# Working through a nanobody interface with PINc

The target, the bacterial nucleotide binding protein PINc: MKVVLDTNVLVSGLLKAFSSAGTIVRMISAGSLTVVYDARIISEYRDVLHRPKFGFKPSEVEALLAQIKAEGITANVQPLQFALPDKDDEPFLEASLAEKAILVTGNKKHYTIPTNLNIQILSPSEFLNLWQRENN

The starting binder, a nanobody of 118 residues: EVKLVESGGGLVQPGGSLRLSCAASGFTFSDAIMGWYRQTPGKQRDLVADISLSGSPYYGDSVKGRFTISRDNTKNTVYLQMNSLKPEDTAVYYCAALVVGDSLEEYWGQGTQVTVSS

A model of the two together, with the target as the first chain:
Amino acid sequence: MKVVLDTNVLVSGLLKAFSSAGTIVRMISAGSLTVVYDARIISEYRDVLHRPKFGFKPSEVEALLAQIKAEGITANVQPLQFALPDKDDEPFLEASLAEKAILVTGNKKHYTIPTNLNIQILSPSEFLNLWQRENN
Amino acid sequence: EVKLVESGGGLVQPGGSLRLSCAASGFTFSDAIMGWYRQTPGKQRDLVADISLSGSPYYGDSVKGRFTISRDNTKNTVYLQMNSLKPEDTAVYYCAALVVGDSLEEYWGQGTQVTVSS
């Protein structure tokens, strides 16, 4: 199952290990997910996850990023034909479209997309419910 | 219905002290990274200090050693003790909450003025 993860899913999952986002982070560590990314997405993960306010150990951040890259897929993206409210969200949607991956985000309002796009945008809990149904 | 209410601002002489408080409601306080930011006219908001869910503080370079951030999860309140105040500390001080759930939700107070002047 291919997924694109909004950066805040990783942040929230590392801060709250027993949340839905926390379960997703553990699934990455277990090699159970194929994370879709490109260089912009990895650069953002690294920039955000190293911010001092989160208090993560740098070695743990780099281990997570290494796991994502080892088990994941690099997307070959096309630019969107429309703008999102926040341009920094566009790489995640572009990568999801390129690989037909599920976009997992705790903030679906940020992804106001045309209704004719064939894409699944799910919260962490919605994604876990889907994953459980498809793996039983 | 998230509310962040700052208090404790005012006018103080150089070398003086102030204690800012921010009372929070409308979210689980222990699930938030709490912070203080400041802004002077025509500039972006700058981080003054933040404090993690576990109570670990972080300070901007210009205030390190002079300011102390703390939190009281039983009172849903974050504090900023400001000592050895300088004219350069004059700004509007904002309380901020970054609430951790399925997403990160950012909330801001209305701000309180701190003026350091003779």
């Amino acid at each position: 199952m291919k997924v694109v993860l909004d950066t805040n899913v990783l942040v929230s999952g590392l801060l709250k290990a027993f949340s839905s986002a926390g379960t997703i982070v553990r699934m990455i560590s277990a090699g159970s997910l194929t994370v879709v990314y490109d260089a912009r997405i990895i650069s953002e993960y690294r920039d955000v996850l190293h911010r001092p306010k989160f208090g993560f150990k740098p070695s743990e951040v780099e281990a997570l990023l290494a796991q994502i890259k080892a088990e994941g897929i690099t997307a070959n993206v096309q630019p969107l034909q429309f703008a999102l409210p926040d341009k920094d969200d566009e790489p995640f949607l572009e990568a999801s479209l390129a690989e037909k991956a599920i976009l997992v985000t705790g903030n679906k309002k940020h992804y106001t997309i045309p209704t004719n796009l064939n894409i699944q945008i799910l919260s962490p809990s919605e994604f876990l419910n889907l994953w459980q149904r498809e793996n039983n | 219905e998230v509310k962040l209410v700052e208090s404790g601002g005012g006018l103080v002489q150089p070398g003086g002290s102030l204690r800012l408080s921010c009372a929070a409601s409308g979210f689980t306080f222990s699930d938030a990274i709490m912070g203080w930011y400041r802004q002077t006219p025509g500039k972006q908001r700058d981080l003054v200090a933040d404090i993690s869910l576990s109570g670990s503080p972080y300070y901007g370079d210009s205030v390190k050693g002079r300011f102390t951030i703390s939190r009281d999860n039983t009172k849903n309140t974050v504090y900023l003790q400001m000592n050895s105040l300088k004219p350069e500390d004059t700004a509007v001080y904002y309380c901020a909450a970054l609430v951790v759930g399925d997403s990160l939700e950012e909330y801001w107070g209305q701000g309180t003025q701190v003026t350091v002047s003779s």

Residues are numbered sequentially along each chain, not by an antibody scheme. The target site includes the stretch from Asn8 to Lys16, a helical patch of Pro52, Lys53 and Phe54, and the regions around Gly106 and Pro124. The nanobody reaches it with three loops, CDR1, CDR2 and CDR3.

Every structure and binding outcome here comes from computation rather than experiment. Each trial makes one replacement in the best design so far, called the reference.

## Trial 1: Gly101 to tyrosine

How should a binder with tyrosine in place of Gly101 rank against the reference?

Prediction: Level with the reference.

In CDR3, Gly101 hydrogen-bonds through its backbone to the target's Ser12. Tyrosine keeps that bond, which needs no particular side chain, and its ring adds no steady contact. Glycine stays.

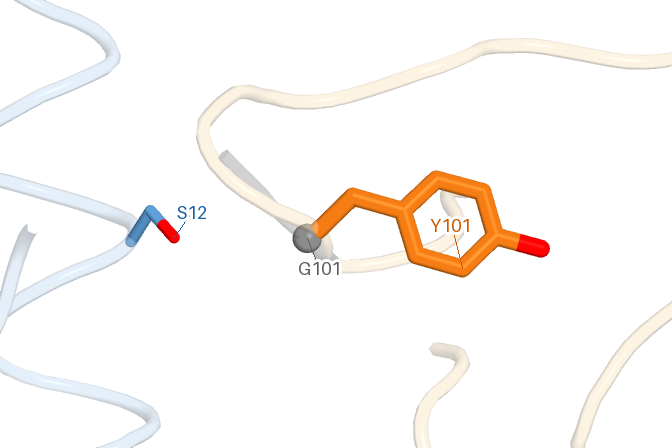
Tyrosine in place of Gly101 beside target Ser12, with the old residue in gray, the new in orange and the target's in blue. Only one of the repeated predictions is pictured each time, with dashes for its possible hydrogen bonds; the text follows the consensus of the predictions, so the two can differ.

## Trial 2: Ser103 to alanine

Is alanine in place of Ser103 a gain, a loss or a wash?

Prediction: A wash.

Both residues rest against the target's Gly106, suggesting that the serine hydroxyl contributes little at this CDR3 position. Elsewhere, binder Ile33 loses contact with target Lys53 at no evident cost. The reference is unchanged.

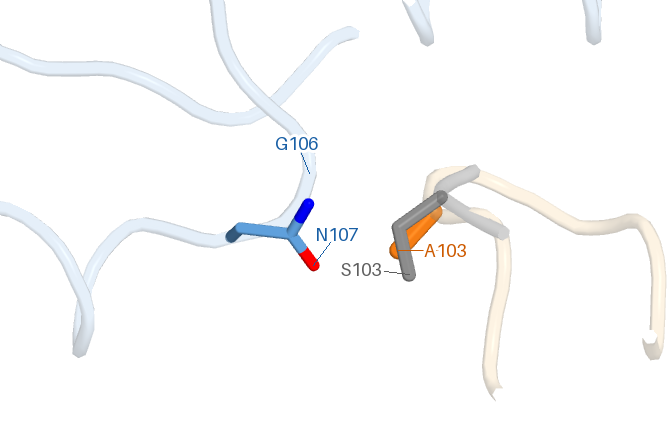
Alanine in place of Ser103, with target Gly106 and Asn107.

## Trial 3: Asp50 to tryptophan

Is binding enhanced by tryptophan in place of Asp50?

Prediction: No, essentially unaltered.

This CDR2 aspartate lies against the target's Lys53, and the much larger tryptophan finds only the same partner. Binder Ile33 again lets go of that lysine. The replacement is not kept.

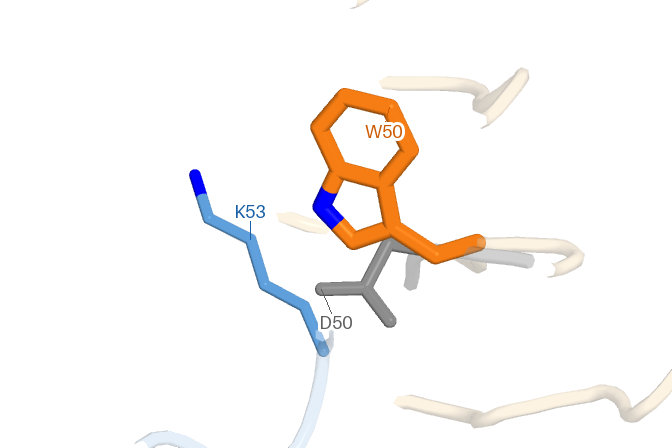
Tryptophan in place of Asp50, with target Lys53.

## Trial 4: Asp102 to glutamate

Where does glutamate in place of Asp102 rank against the reference?

Prediction: Above the reference.

Asp102, in CDR3, sits against the target's Pro124. Glutamate keeps that contact and adds hydrogen bonds to the backbone and side chain of target Ser125, although binder Leu104 loses touch with target Phe54. The charge is unchanged, so the likely benefit is reach: an extra methylene brings the carboxylate to the hydrogen-bond donors. Glu102 is carried forward.

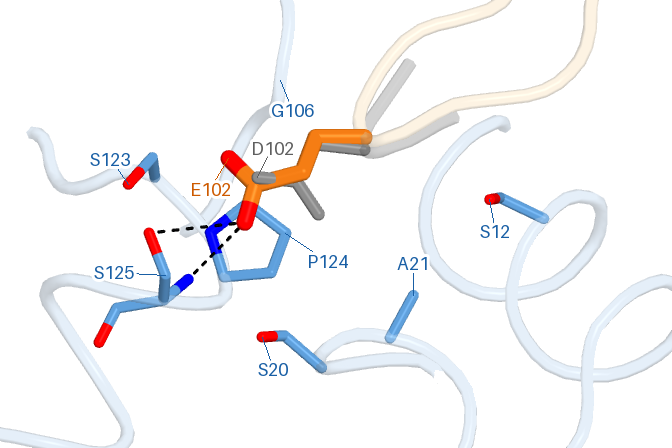
Glutamate in place of Asp102, with target residues including Ser123, Pro124 and Ser125.

## Trial 5: Glu102 to tyrosine

A quick check on tyrosine in place of Glu102: gain, loss or wash?

Prediction: A large loss.

The variant cannot be placed on the target with confidence, so its contacts are unknown. A bulky, neutral ring probably cannot reproduce the carboxylate's bonds to target Ser125. Glu102 stays.

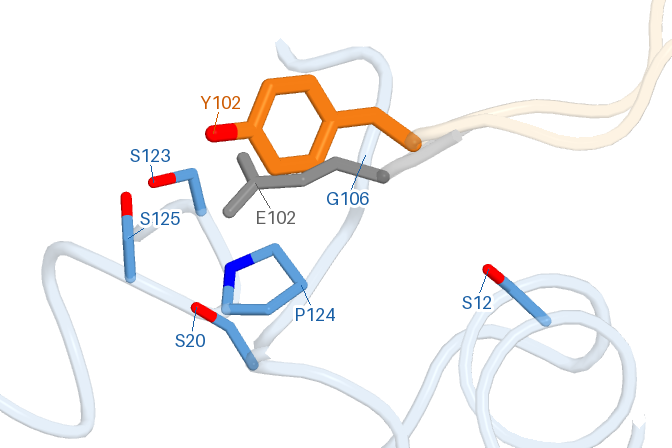
Tyrosine in place of Glu102, with target residues including Ser20, Pro124 and Ser125.

## Trial 6: Glu102 to valine

Does valine in place of Glu102 enhance binding?

Prediction: No, it is greatly diminished.

No reliable bound arrangement emerges. Valine's short, nonpolar side chain cannot accept hydrogen bonds from target Ser125, and offering hydrocarbon to target Pro124 is apparently not enough. The reference stands.

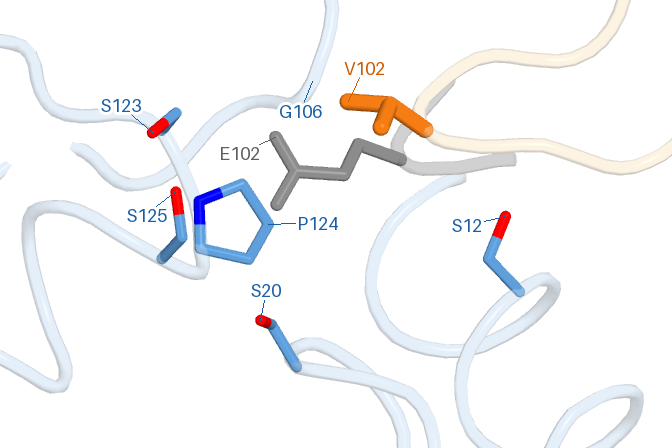
Valine in place of Glu102, with target residues including Pro124 and Ser125.

## Trial 7: Leu104 to arginine

How does arginine in place of Leu104 compare with the reference?

Prediction: Far below the reference.

This CDR3 leucine nestles against the target's Asn8 and Val11. With arginine, the binder's placement becomes uncertain. A long, charged side chain plausibly suits this partly nonpolar spot poorly, since burying a charge without a partner is costly. Leucine is retained.

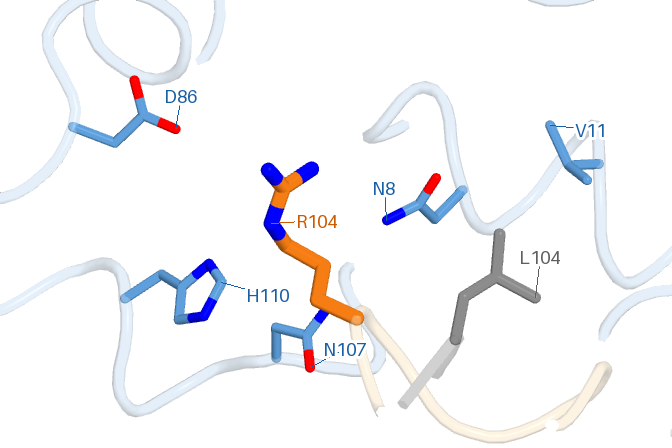
Arginine in place of Leu104, laid onto the earlier design's pose, with target Asn8, Val11, Asp86, Asn107 and His110.

## Trial 8: Glu102 to glycine

Does glycine in place of Glu102 bring a gain, a loss or a wash?

Prediction: A large loss.

Glycine removes the side chain that meets target Pro124 and Ser125, and no dependable complex results. Because glycine adds no bulk, crowding alone is unlikely to explain the losses at this position. The acidic side chain itself appears to matter, and it stays.

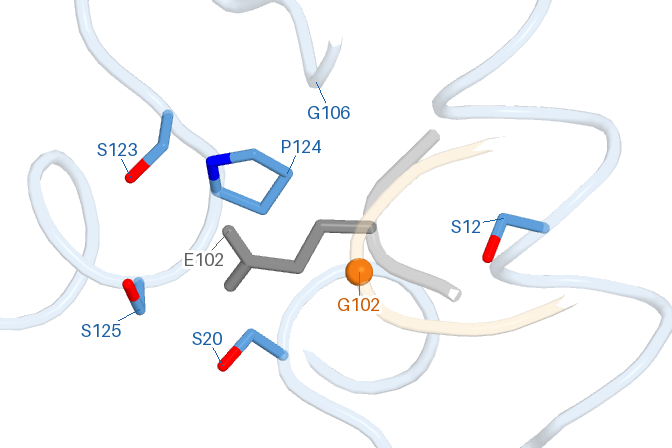
Glycine in place of Glu102, with target residues including Ser123, Pro124 and Ser125.

## Trial 9: Leu98 to valine

Is binding enhanced by valine in place of Leu98?

Prediction: No, it is about the same.

Leu98, early in CDR3, leans on the target's Phe54. The shorter valine gives up that contact and only grazes target Lys53. Meanwhile binder Leu104 regains contact with the Phe54 ring, which may compensate. The reference keeps Leu98.

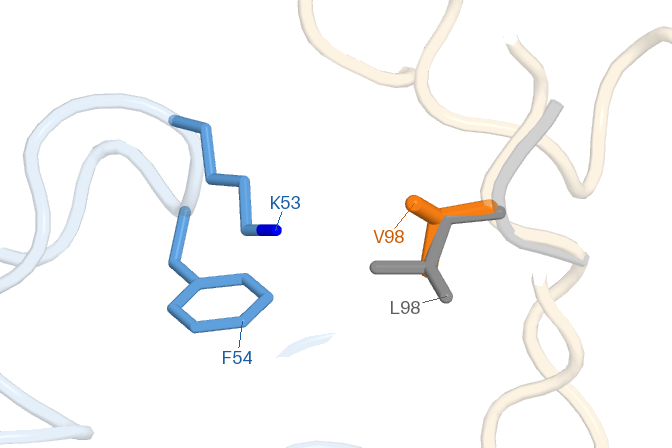
Valine in place of Leu98, with target Lys53 and Phe54.

## Trial 10: Glu102 to threonine

Where should threonine in place of Glu102 be ranked?

Prediction: Far below the reference.

Threonine can form hydrogen bonds, yet the variant has no trustworthy position on the target. Its short, neutral side chain probably cannot stand in for a carboxylate reaching toward target Ser125. Glutamate remains.

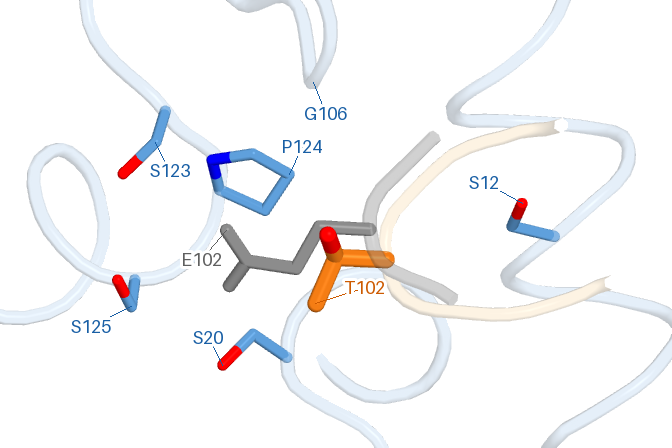
Threonine in place of Glu102, with target residues including Pro124 and Ser125.

## Trial 11: Glu105 to serine

Consider serine in place of Glu105: gain, loss or wash?

Prediction: A wash.

Glu105, in CDR3, only brushes the target's Asn107, so there seems little to lose. Serine makes no lasting target contact, while binder Leu104 picks up target Phe54. The replacement is not adopted.

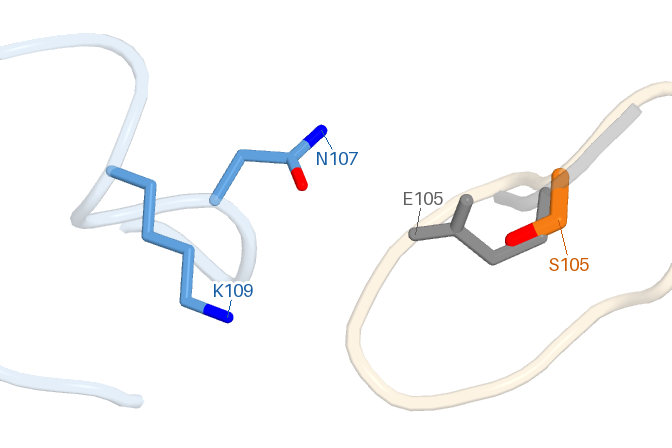
Serine in place of Glu105, with target Asn107 and Lys109.

## Trial 12: Val100 to leucine

Does leucine in place of Val100 strengthen binding?

Prediction: No, it is sharply diminished.

Val100, in CDR3, fits against the target's Ser12, Leu15 and Lys16. Leucine is also nonpolar, but it leaves the complex without a convincing arrangement. It is longer and branches farther from the backbone, which suggests a space that is selective about shape. Valine stays.

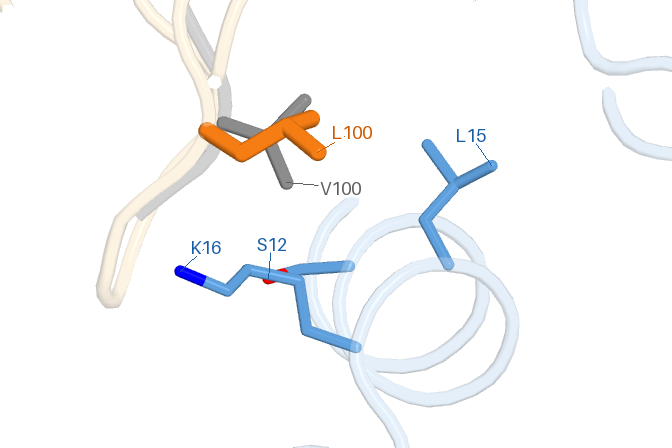
Leucine in place of Val100, with target Ser12, Leu15 and Lys16.

## Trial 13: Ser103 to glycine

How should glycine in place of Ser103 rank against the reference?

Prediction: Above the reference.

Serine rests on target Gly106, whereas glycine only skims target Asn8, Gly106 and Asn107. The gains appear next door. Binder Leu104 touches target Phe54 and forms a backbone hydrogen bond to target Asn107, and binder Glu105 also hydrogen-bonds to that asparagine.

Glycine's small size or backbone freedom may let the loop settle closer. That would fit the earlier neutral result for alanine, which still has a side-chain carbon. Gly103 joins Glu102 in the reference.

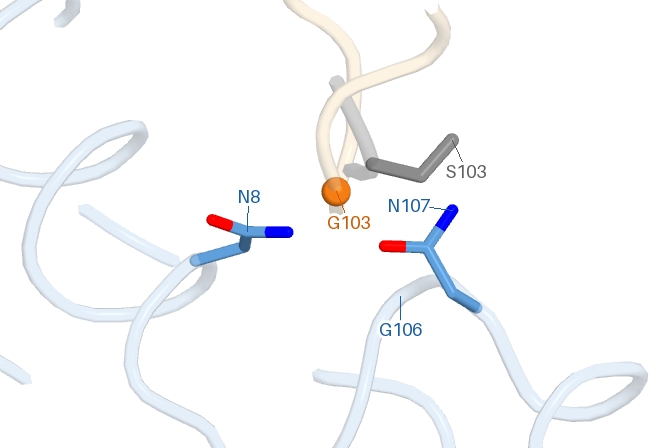
Glycine in place of Ser103, with target Asn8, Gly106 and Asn107.

## Trial 14: Glu102 to aspartate

Is aspartate in place of Glu102 now a gain, a loss or a wash?

Prediction: A loss.

In this reference, glutamate hydrogen-bonds to target Ser123 as well as to the side chain and backbone of Ser125. Aspartate retains only the contact with target Pro124. The drop is milder than those of the neutral replacements in the previous reference, hinting that charge helps while length completes the bonds. Glu102 is kept.

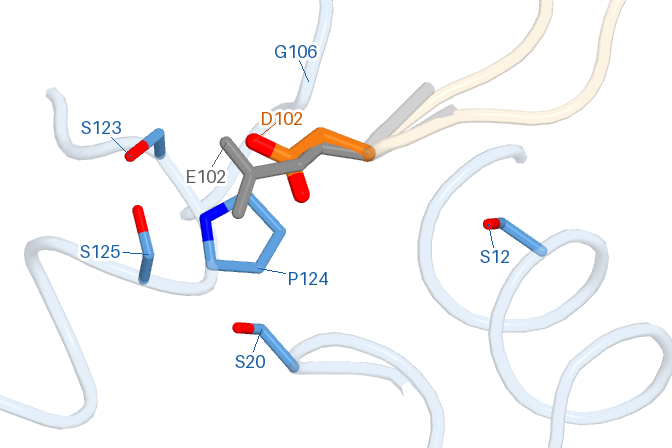
Aspartate in place of Glu102, with target residues including Ser123, Pro124 and Ser125.

## Trial 15: Val100 to glutamine

Is binding enhanced by glutamine in place of Val100?

Prediction: No, greatly diminished.

Valine's fit against target Ser12, Leu15 and Lys16 gives way to a placement too uncertain to interpret. Glutamine is polar and leucine is not, but both are longer than valine and lack its early branch, so size and shape are the likelier shared problem. Val100 remains.

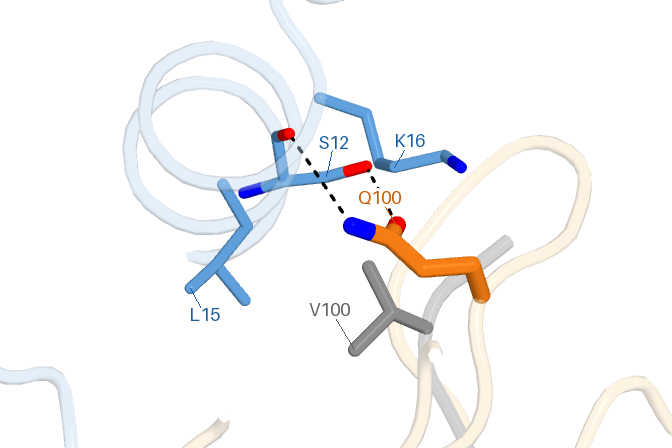
Glutamine in place of Val100, with target Ser12, Leu15 and Lys16.

## Trial 16: Glu105 to aspartate

Where does aspartate in place of Glu105 stand against the reference?

Prediction: Level with the reference.

Glu105 now has a hydrogen bond to target Asn107 and a salt bridge to target Lys109. The shorter aspartate keeps only the hydrogen bond. The bridge thus seems to add little, as is common when water competes for surface charges. The reference is unchanged.

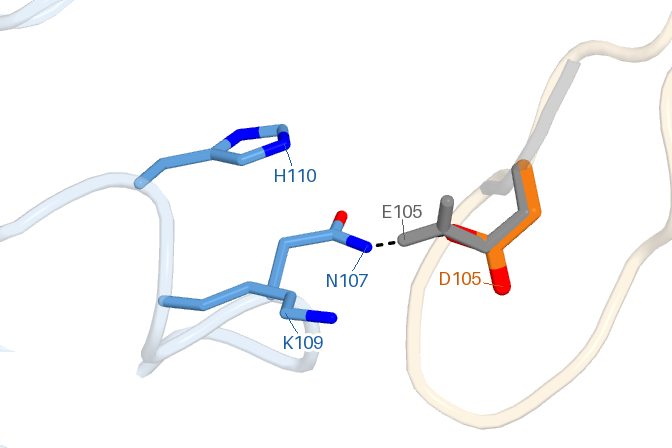
Aspartate in place of Glu105, with target Asn107, Lys109 and His110.

## Trial 17: Tyr58 to arginine

A quick check on arginine in place of Tyr58: gain, loss or wash?

Prediction: A gain.

Tyr58, in CDR2, lies against the target's Pro52. Arginine keeps that contact and extends to target Lys53. Arginine and lysine are both positive, so the benefit presumably comes from the long, flexible side chain covering more of the patch. Arg58 is carried forward.

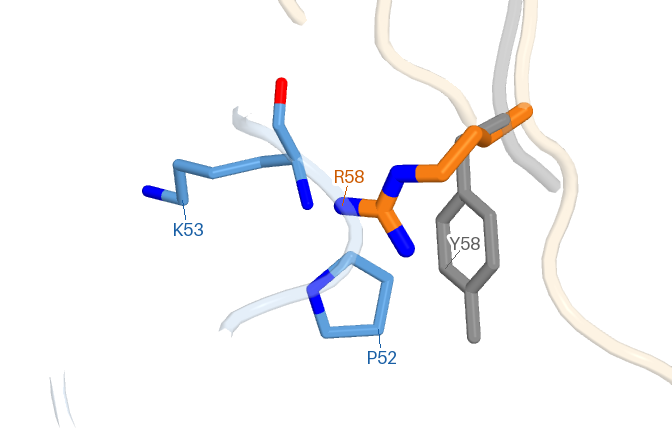
Arginine in place of Tyr58, with target Pro52 and Lys53.

## The resulting design

The best design overall: EVKLVESGGGLVQPGGSLRLSCAASGFTFSDAIMGWYRQTPGKQRDLVADISLSGSPRYGDSVKGRFTISRDNTKNTVYLQMNSLKPEDTAVYYCAALVVGEGLEEYWGQGTQVTVSS

It carries arginine in place of Tyr58, glutamate in place of Asp102 and glycine in place of Ser103. Its predicted binding ranks far above the starting design's, and its interface is modelled with confidence.

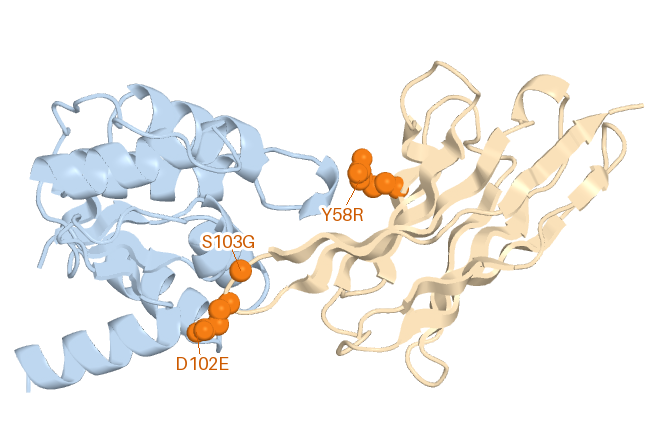
The whole final complex, with the target in pale blue, the binder in pale orange and the side chains that differ from the start as orange spheres.

## What this target wants from a binder

The predictions favor an interface carried mainly by CDR3. At binder position 102 they prefer glutamate, an acid long enough to reach target Ser123 and Ser125. They favor a compact valine at 100, against target Ser12, Leu15 and Lys16, and a nonpolar leucine at 104, against target Asn8 and Val11. Glycine is preferred at 103, apparently because it lets its neighbors bond to target Asn107. In CDR2, arginine is favored at 58, along target Pro52 and Lys53.

Binder positions 50, 98, 101 and 105 tolerate the replacements tried without a predicted gain. In CDR1, Asp31 forms a salt bridge with target Lys16 and Ile33 meets target Phe54, but their importance is untested.

The predictions argue against a shorter acid at 102, and much more strongly against tyrosine, valine, glycine or threonine there, longer side chains at 100, and arginine at 104.